Researcher: The target is a DUF1272 domain-containing protein: MLQLRPNCECCDRDLPPEARDAMICTFECTFCADCSETRFKGACPNCGGELVRRPIRPADKLKKYPPSQDRIRKPHPECAAA

The starting antibody Fv, with heavy (HC) and light (LC) chains each numbered sequentially, is: VH: EVQLVQSGPELKKPGASVKVSCKASGYDFIAYLMNWVRQAPGQGLEWMGWINTLNGKPTYADDFKGRFVFSLDTSVSTAYLQISSLKAEDTAVYYCERLPSSSNWGQGTLVTVSS VL: DIQVTQSPSSLSASVGDRVTITCITSTDIGHLLNWYQQKPGKVPKLLISGASRLQPGVPSRFSGSGSGTDFTLTISSLQPEDVATYYCLQDYSLTFTFGQGTKVEIK

This is the structural model for those sequences.
């Protein structure tokens, strides 16, 4: 089941389940659209694969299938202030 | 339940090598980086480096570039620390830690280097 | 590398006292500082991540504050079980840095 991670791995910005600007790779590494575009040029810094818009889980399904509570923040060279 | 189980204590002579294992369970191993942390007897925590568990790329603190090698076996969700050319000052407890933002620690592995 | 200066190196206080531990970083790290507790003979345990985010199961007498370069861990009312060494860790940069530690004892 798709893991809805609570934050951008790069900048730590909150990405709630309803966010329209959360981007994911095939391994579900999660970034905000701004970091994806400006820092990584649409490629996941972990696997090199494409970053695509995360699907929004319907509100009634979130009650039974809640989002992840685990914040994952990893340092990447591209995340440091330019 | 998240668990990090490390290999048992090691007694080594100077010049030998050691390989410490850290077996992870209860979570998606490749989603979380793995830190290695050293604590010499009576001393503070010392960050050694981390390894990206998805792509296998290590990052070492300056003092740990050389004789210290991080590696993985993702098929068994295990991280490894290898120390070559052991010196007496390598005597310490070595911990693995899952990334700081969602931290879990191994129980530590005492490595004793004595002539 | 980012330098982290933790103070004090040790302190002794009475049960019920307010205890404050400080970490100062050599550069602005935003909120990316974590606090760990290590009780004697035990493995370290995360108390607070992201400067102020209290971890599950950690008593509410622990709090963290600060951003940029100045960070504080506060124990509002020291208890006997809080005897430990406390460490901060910056995880902003590619190379992480622990503070030197603060040993907390009861008078």
């Amino acid at each position: 089941m798709l893991q809805l991670r609570p934050n951008c791995e790069c900048c730590d910005r909150d990405l709630p389940p309803e966010a329209r600007d959360a981007m994911i790779c095939t391994f579900e590494c999660t970034f905000c659209a701004d970091c994806s575009e400006t820092r990584f040029k649409g490629a996941c810094p972990n696997c090199g694969g494409e970053l695509v818009r995360r699907p929004i889980r319907p509100a009634d399904k979130l009650k039974k299938y809640p989002p992840s509570q685990d914040r994952i923040r990893k340092p990447h060279p591209e995340c440091a202030a330019a | 339940e998240v668990q990090l189980v490390q290999s048992g204590p090691e007694l080594k002579k100077p010049g030998a090598s050691v390989k410490v294992s850290c077996k992870a369970s209860g979570y998606d191993f490749i989603a979380y980086l793995m830190n290695w942390v050293r604590q010499a007897p009576g001393q503070g925590l010392e960050w050694m480096g981390w390894i990206n568990t998805l792509n296998g790329k290590p990052t070492y603190a300056d003092d740990f570039k050389g004789r210290f090698v991080f590696s993985l076996d993702t098929s068994v969700s295990t991280a490894y620390l290898q120390i070559s050319s052991l010196k007496a000052e390598d005597t310490a407890v070595y911990y693995c830690e899952r990334l700081p933002s969602s931290s879990n620690w191994g129980q530590g592995t005492l490595v004793t280097v004595s002539s | 590398d980012i330098q982290v200066t933790q103070s004090p190196s040790s302190l002794s206080a009475s049960v019920g006292d307010r205890v404050t531990i400080t970490c100062i970083t050599s550069t602005d790290i935003g909120h990316l500082l974590n606090w760990y507790q290590q009780k004697p003979g035990k493995v370290p345990k995360l108390l607070i991540s992201g400067a102020s985010r209290l971890q599950p199961g950690v008593p509410s007498r622990f709090s963290g504050s600060g951003s940029g370069t100045d960070f504080t861990l506060t124990i509002s009312s020291l208890q006997p079980e809080d005897v430990a060494t406390y460490y901060c860790l910056q995880d902003y940069s590619l190379t992480f840095t622990f503070g030197q530690g603060t040993k907390v004892e009861i008078k």

Modeller: Every structure and binding outcome here is computed, and none is measured.

Researcher: The first step is HC L33F/L54M. HC L33 rests on target K74, and HC L54 on target F27, N46 and C47. Verdict?

Modeller: Strongly detrimental, by prediction. HC M54 keeps those neighbours and HC F33 adds target P75 and H76, but LC L94 loses both. The larger ring may crowd it out, though neither swap is isolated.

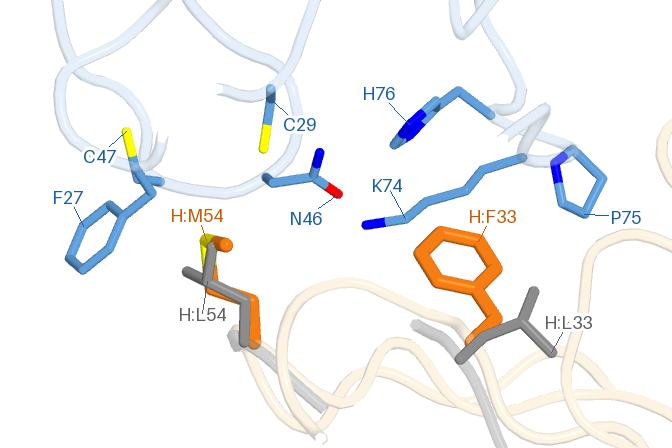
HC L33F/L54M near target F27, N46 and K74, with old side chains gray, new ones orange and target residues blue. The close-ups each come from a single predicted structure, whose polar contacts are dashed; the text follows the consensus of the predictions, so the two can differ.

Researcher: Next is HC Y32I/L99Q/S101R with LC D91E. HC Y32 hydrogen-bonds to target D70, HC L99 touches target I72, and HC S101 and LC D91 bond to target R73. How would you characterise the impact?

Modeller: The modelled bound state is destabilised. LC E91 keeps its backbone bond, but HC I32 and R101 lose their predecessors' hydrogen bonds, and HC Q99 leaves target I72. Those losses plausibly add up.

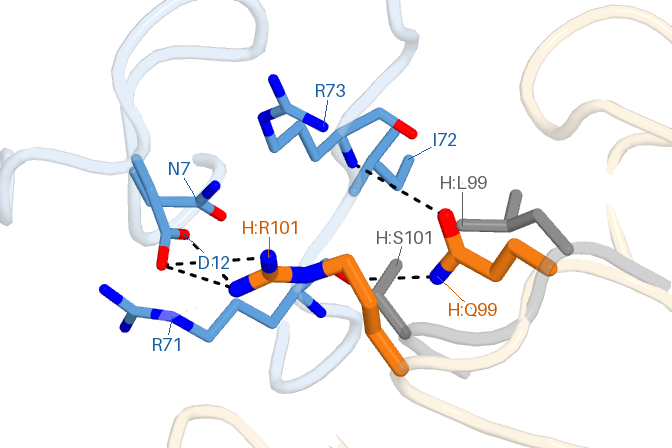
HC L99Q/S101R with target R71, I72 and R73.

Researcher: Does HC L99Y alone, replacing the CDR-H3 leucine against target I72, favour binding or disfavour it?

Modeller: It favours predicted binding and joins the parent sequence. The tyrosine hydrogen-bonds to target R73, so a long ring with a polar tip may suit this charged loop.

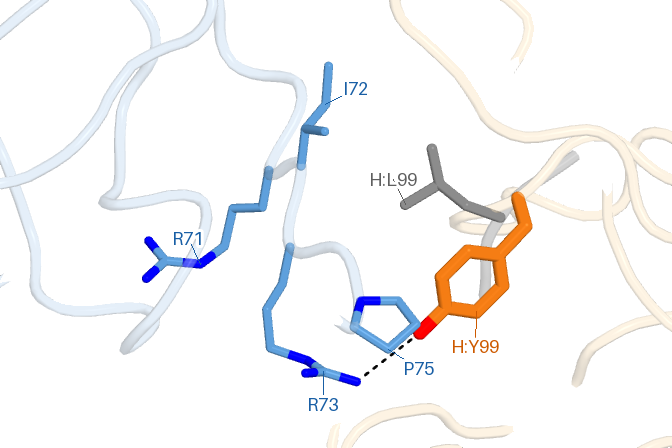
HC L99Y with target I72 and R73.

Researcher: Now HC L54Q/P100D with LC D91Y/L94Q. In that order, the old residues meet the target's F27 patch, I72, R73 and P75 to P77. Would you expect this to destabilise the complex?

Modeller: Yes, likely severely. No reliable pose emerges, so contacts cannot explain it. Making three nonpolar contact residues polar is one possible cause.

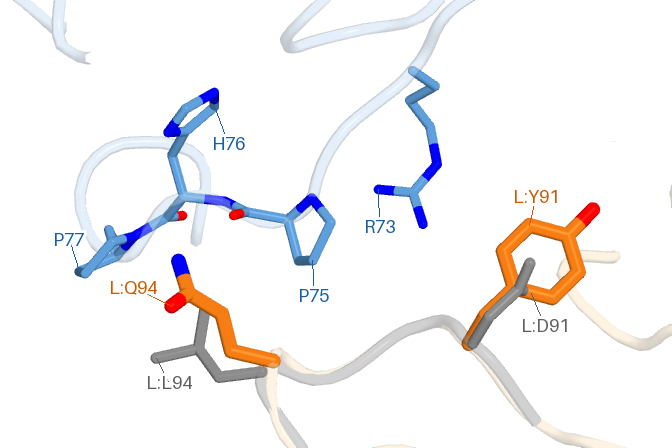
LC D91Y/L94Q, overlaid on the parent's pose, with target R73, P75, H76 and P77.

Researcher: In CDR-H1, the backbone of HC A31 hydrogen-bonds to target K74. How's binding affected by HC A31F?

Modeller: Very negatively, in the prediction. The bond survives and the ring reaches target Q3 and R5, so the contacts leave the drop unexplained. Perhaps bulk fits poorly among these polar residues.

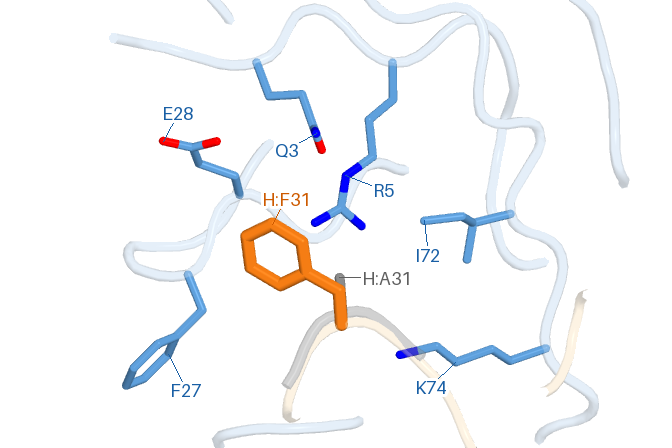
HC A31F with target Q3, R5 and K74.

Researcher: Would HC A31G/Y99T make the binder better? These positions bond to target K74 and R73, respectively.

Modeller: Probably not; it looks far worse. Both bonds vanish and the new residues only graze the target. Glycine may loosen its loop, while threonine probably lacks tyrosine's reach.

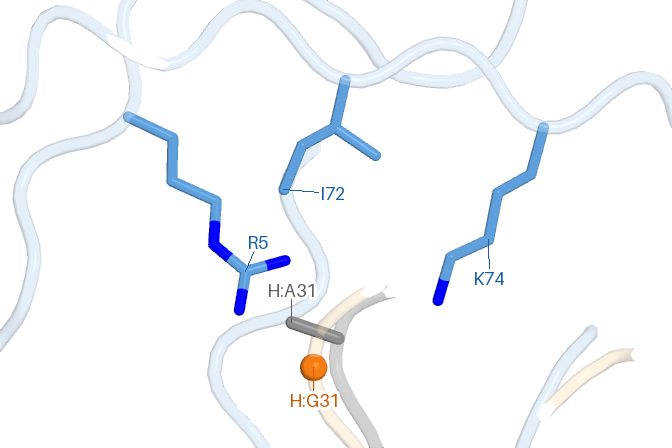
HC A31G with target R5, I72 and K74.

Researcher: LC Y92, in CDR-L3, just brushes target R73. Verdict on LC Y92F?

Modeller: Neutral, as modelled, so the parent sequence stays. Phenylalanine finds no lasting contact, suggesting the hydroxyl contributes little here.

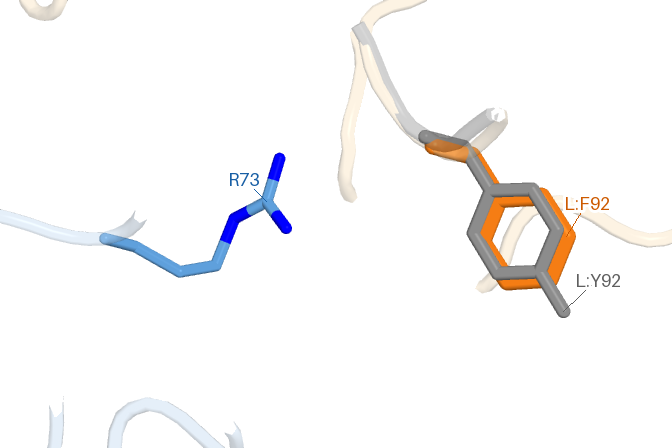
LC Y92F with target R73.

Researcher: Take HC L33F/L54A with LC Y92F/F96V. HC L33 and LC F96 lie against target P75, HC L54 covers target F27, and LC Y92 skims target R73. What is the impact on the bound state?

Modeller: It is predicted to be greatly destabilised, with no dependable pose to inspect. Alanine and valine may leave gaps where larger side chains sat, but no single swap can be blamed.

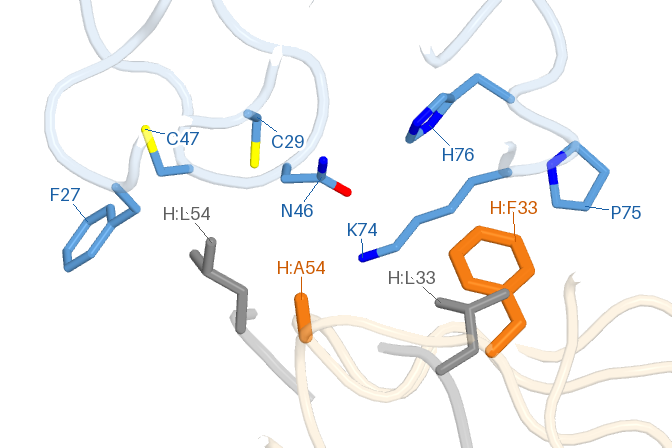
HC L33F/L54A with target F27, N46, K74 and P75.

Researcher: HC Y32F/L54E changes the tyrosine bonded to target D70 and the leucine on target F27, N46 and C47. Is binding favoured or disfavoured?

Modeller: Heavily disfavoured, by prediction. HC F32 cannot make the hydroxyl's bond, and HC E54 leaves the patch for a salt bridge with target K74. The pose shifts, and HC N52 loses its bond to target N46. A new charge pair apparently cannot repay those losses.

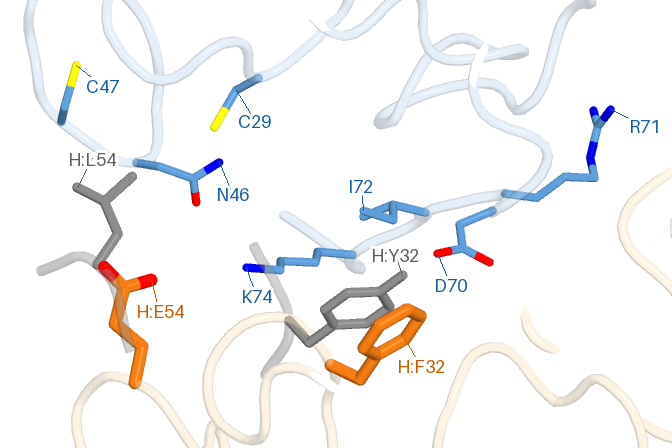
HC Y32F/L54E with target N46, D70, I72 and K74.

Researcher: In CDR-H2, HC N52 bonds to target N46, which HC L54 also touches. Would HC N52H/L54N destabilise the complex?

Modeller: Yes, likely by a lot, and the binder cannot be placed with confidence. Histidine might spoil the bond's geometry, and asparagine may be too polar beside target F27.

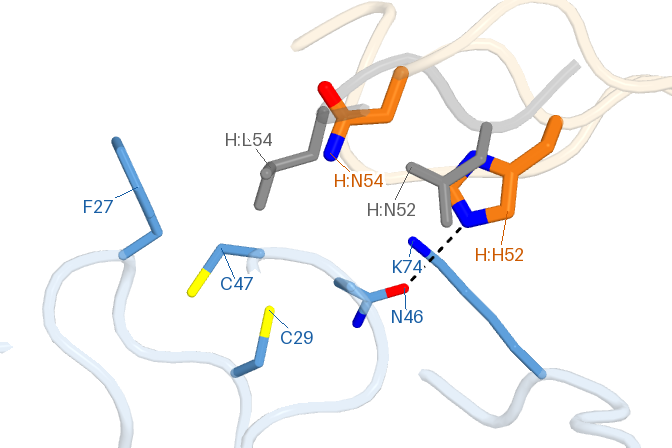
HC N52H/L54N with target F27, N46 and C47.

Researcher: Next comes HC L54M/P100S/S102R with LC L94E. HC L54 sits on the target's F27 patch, HC P100 on target I72 and LC L94 on target P75 to P77, while HC S102 has no regular partner. How's binding affected?

Modeller: Positively, in the prediction, and all four enter the parent sequence. HC M54 adds target C29, while LC E94 retains only target P77. Target D70 gains hydrogen bonds from HC S100 and the HC R102 backbone, plus a salt bridge from HC R98. HC Y99 loses its bond to target R73, but the new polar network and methionine's flexible reach may outweigh that.

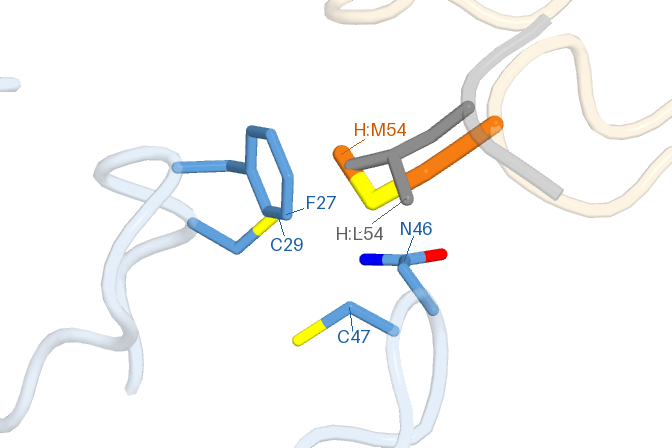
HC L54M with target F27, C29, N46 and C47.

Researcher: HC R98 now pairs with target D70, and LC G30 makes no stable contact. Would HC R98S with LC G30R make the binder better?

Modeller: Probably, yes, and both are carried forward. HC S98 lets go of target D70, but HC R102 takes over the salt bridge and HC S101 adds a hydrogen bond. LC R30 reaches from CDR-L1 to bond with the backbone of target C11. The pair seems to gain a foothold while keeping the aspartate satisfied.

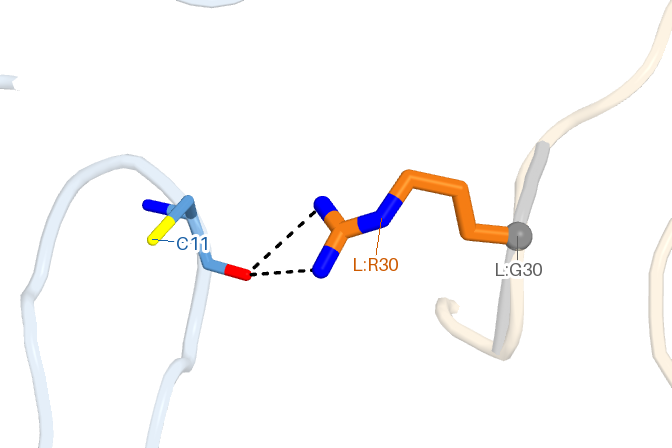
LC G30R with target C11.

Researcher: HC M54 covers target F27, C29, N46 and C47, and HC S101 bonds to target D70 and R71. Verdict on HC M54F/S101P?

Modeller: Detrimental, as computed. HC F54 misses target C29, and HC P101 touches both of serine's partners without bonding. Proline has neither a hydroxyl nor a backbone NH, which probably contributes.

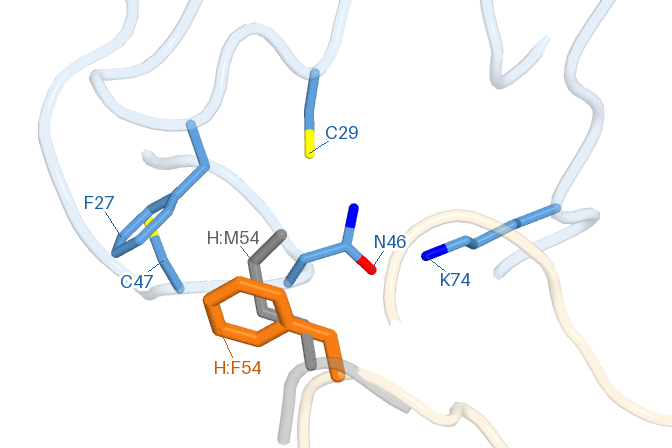
HC M54F with target F27, C29, N46 and C47.

Researcher: HC M54I/S101I changes those same positions, together with LC R53S/S93I. LC R53 forms a salt bridge with target D12, and LC S93 grazes target P75. How would you characterise the effect?

Modeller: The predicted bound state is sharply destabilised, without a trustworthy pose. Removing the HC S101 hydroxyl and the LC R53 charge could cost polar anchors, though that is conjecture.

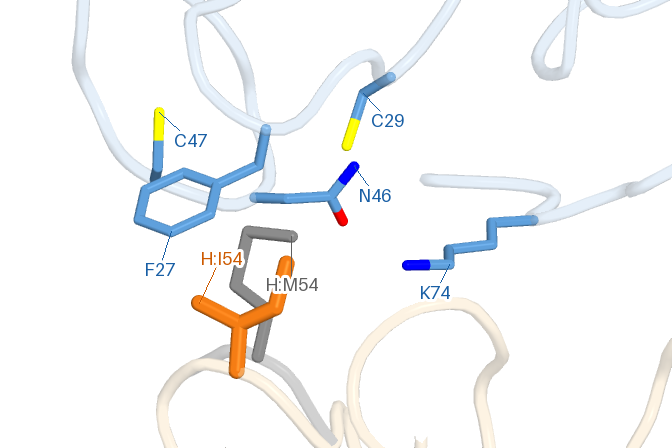
HC M54I, overlaid on the parent's pose, with target F27, C29, N46 and C47.

Researcher: Consider HC Y32K/S100T/R102L with LC R30N. All three HC residues bond to target D70, and LC R30 to target C11. Does this favour binding or disfavour it?

Modeller: It disfavours modelled binding. HC K32 forms a salt bridge with target D70 and HC T100 keeps a hydrogen bond, but HC L102 merely touches it, and LC N30 loses target C11. The lysine apparently cannot make up for both arginines.

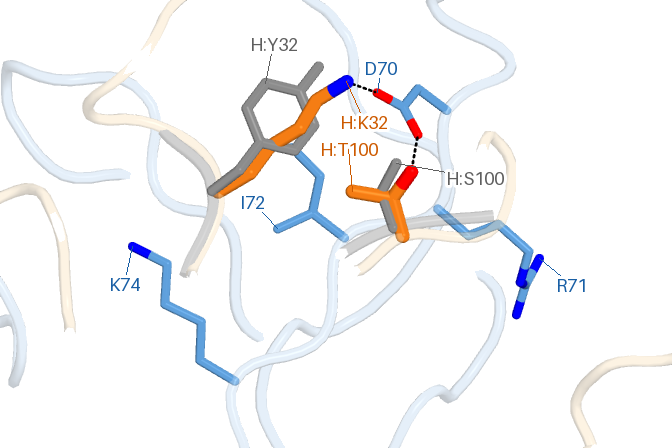
HC Y32K/S100T with target D70 and I72.

Researcher: Which design is best overall?

Modeller: The one carrying HC L54M/R98S/L99Y/P100S/S102R and LC G30R/L94E, predicted to be far better than the start, with a confidently modelled interface: VH: EVQLVQSGPELKKPGASVKVSCKASGYDFIAYLMNWVRQAPGQGLEWMGWINTMNGKPTYADDFKGRFVFSLDTSVSTAYLQISSLKAEDTAVYYCESYSSRSNWGQGTLVTVSS VL: DIQVTQSPSSLSASVGDRVTITCITSTDIRHLLNWYQQKPGKVPKLLISGASRLQPGVPSRFSGSGSGTDFTLTISSLQPEDVATYYCLQDYSETFTFGQGTKVEIK

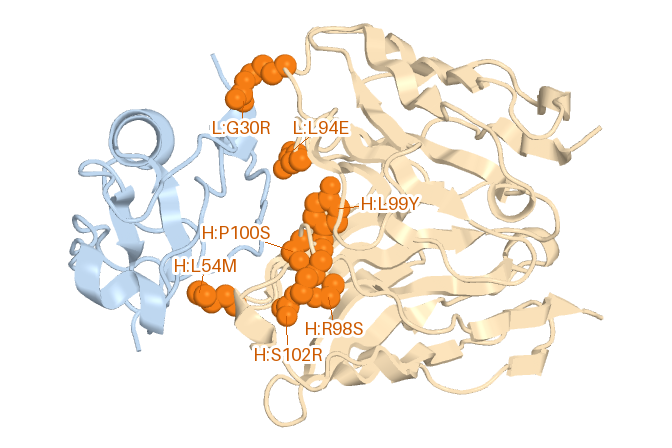
The whole final complex, with the target pale blue, the binder pale orange and side chains that differ from the start as orange spheres.

Researcher: What does this target want from a binder?

Modeller: The predictions favour polar partners around target D70 and R71: tyrosine at HC 32, serines at HC 100 and 101, and arginine at HC 102. Tyrosine at HC 99 is the only gain shown by a lone swap, although its hydrogen bond does not persist. Arginines at LC 30 and 53 engage target C11 and D12, while LC D91 pairs with target R73.

They also favour a flexible nonpolar residue, methionine or leucine, at HC 54 on the target's F27 patch, with HC N52 bonding to target N46. The best design keeps alanine at HC 31 and leucine at HC 33 beside target K74, and the rings of HC W50 and LC F96 against target P75.

They argue against phenylalanine at HC 31. Phenylalanine at HC 33, small or polar residues at HC 54 and replacements for HC S101 also look best avoided, though that evidence comes only from combined swaps.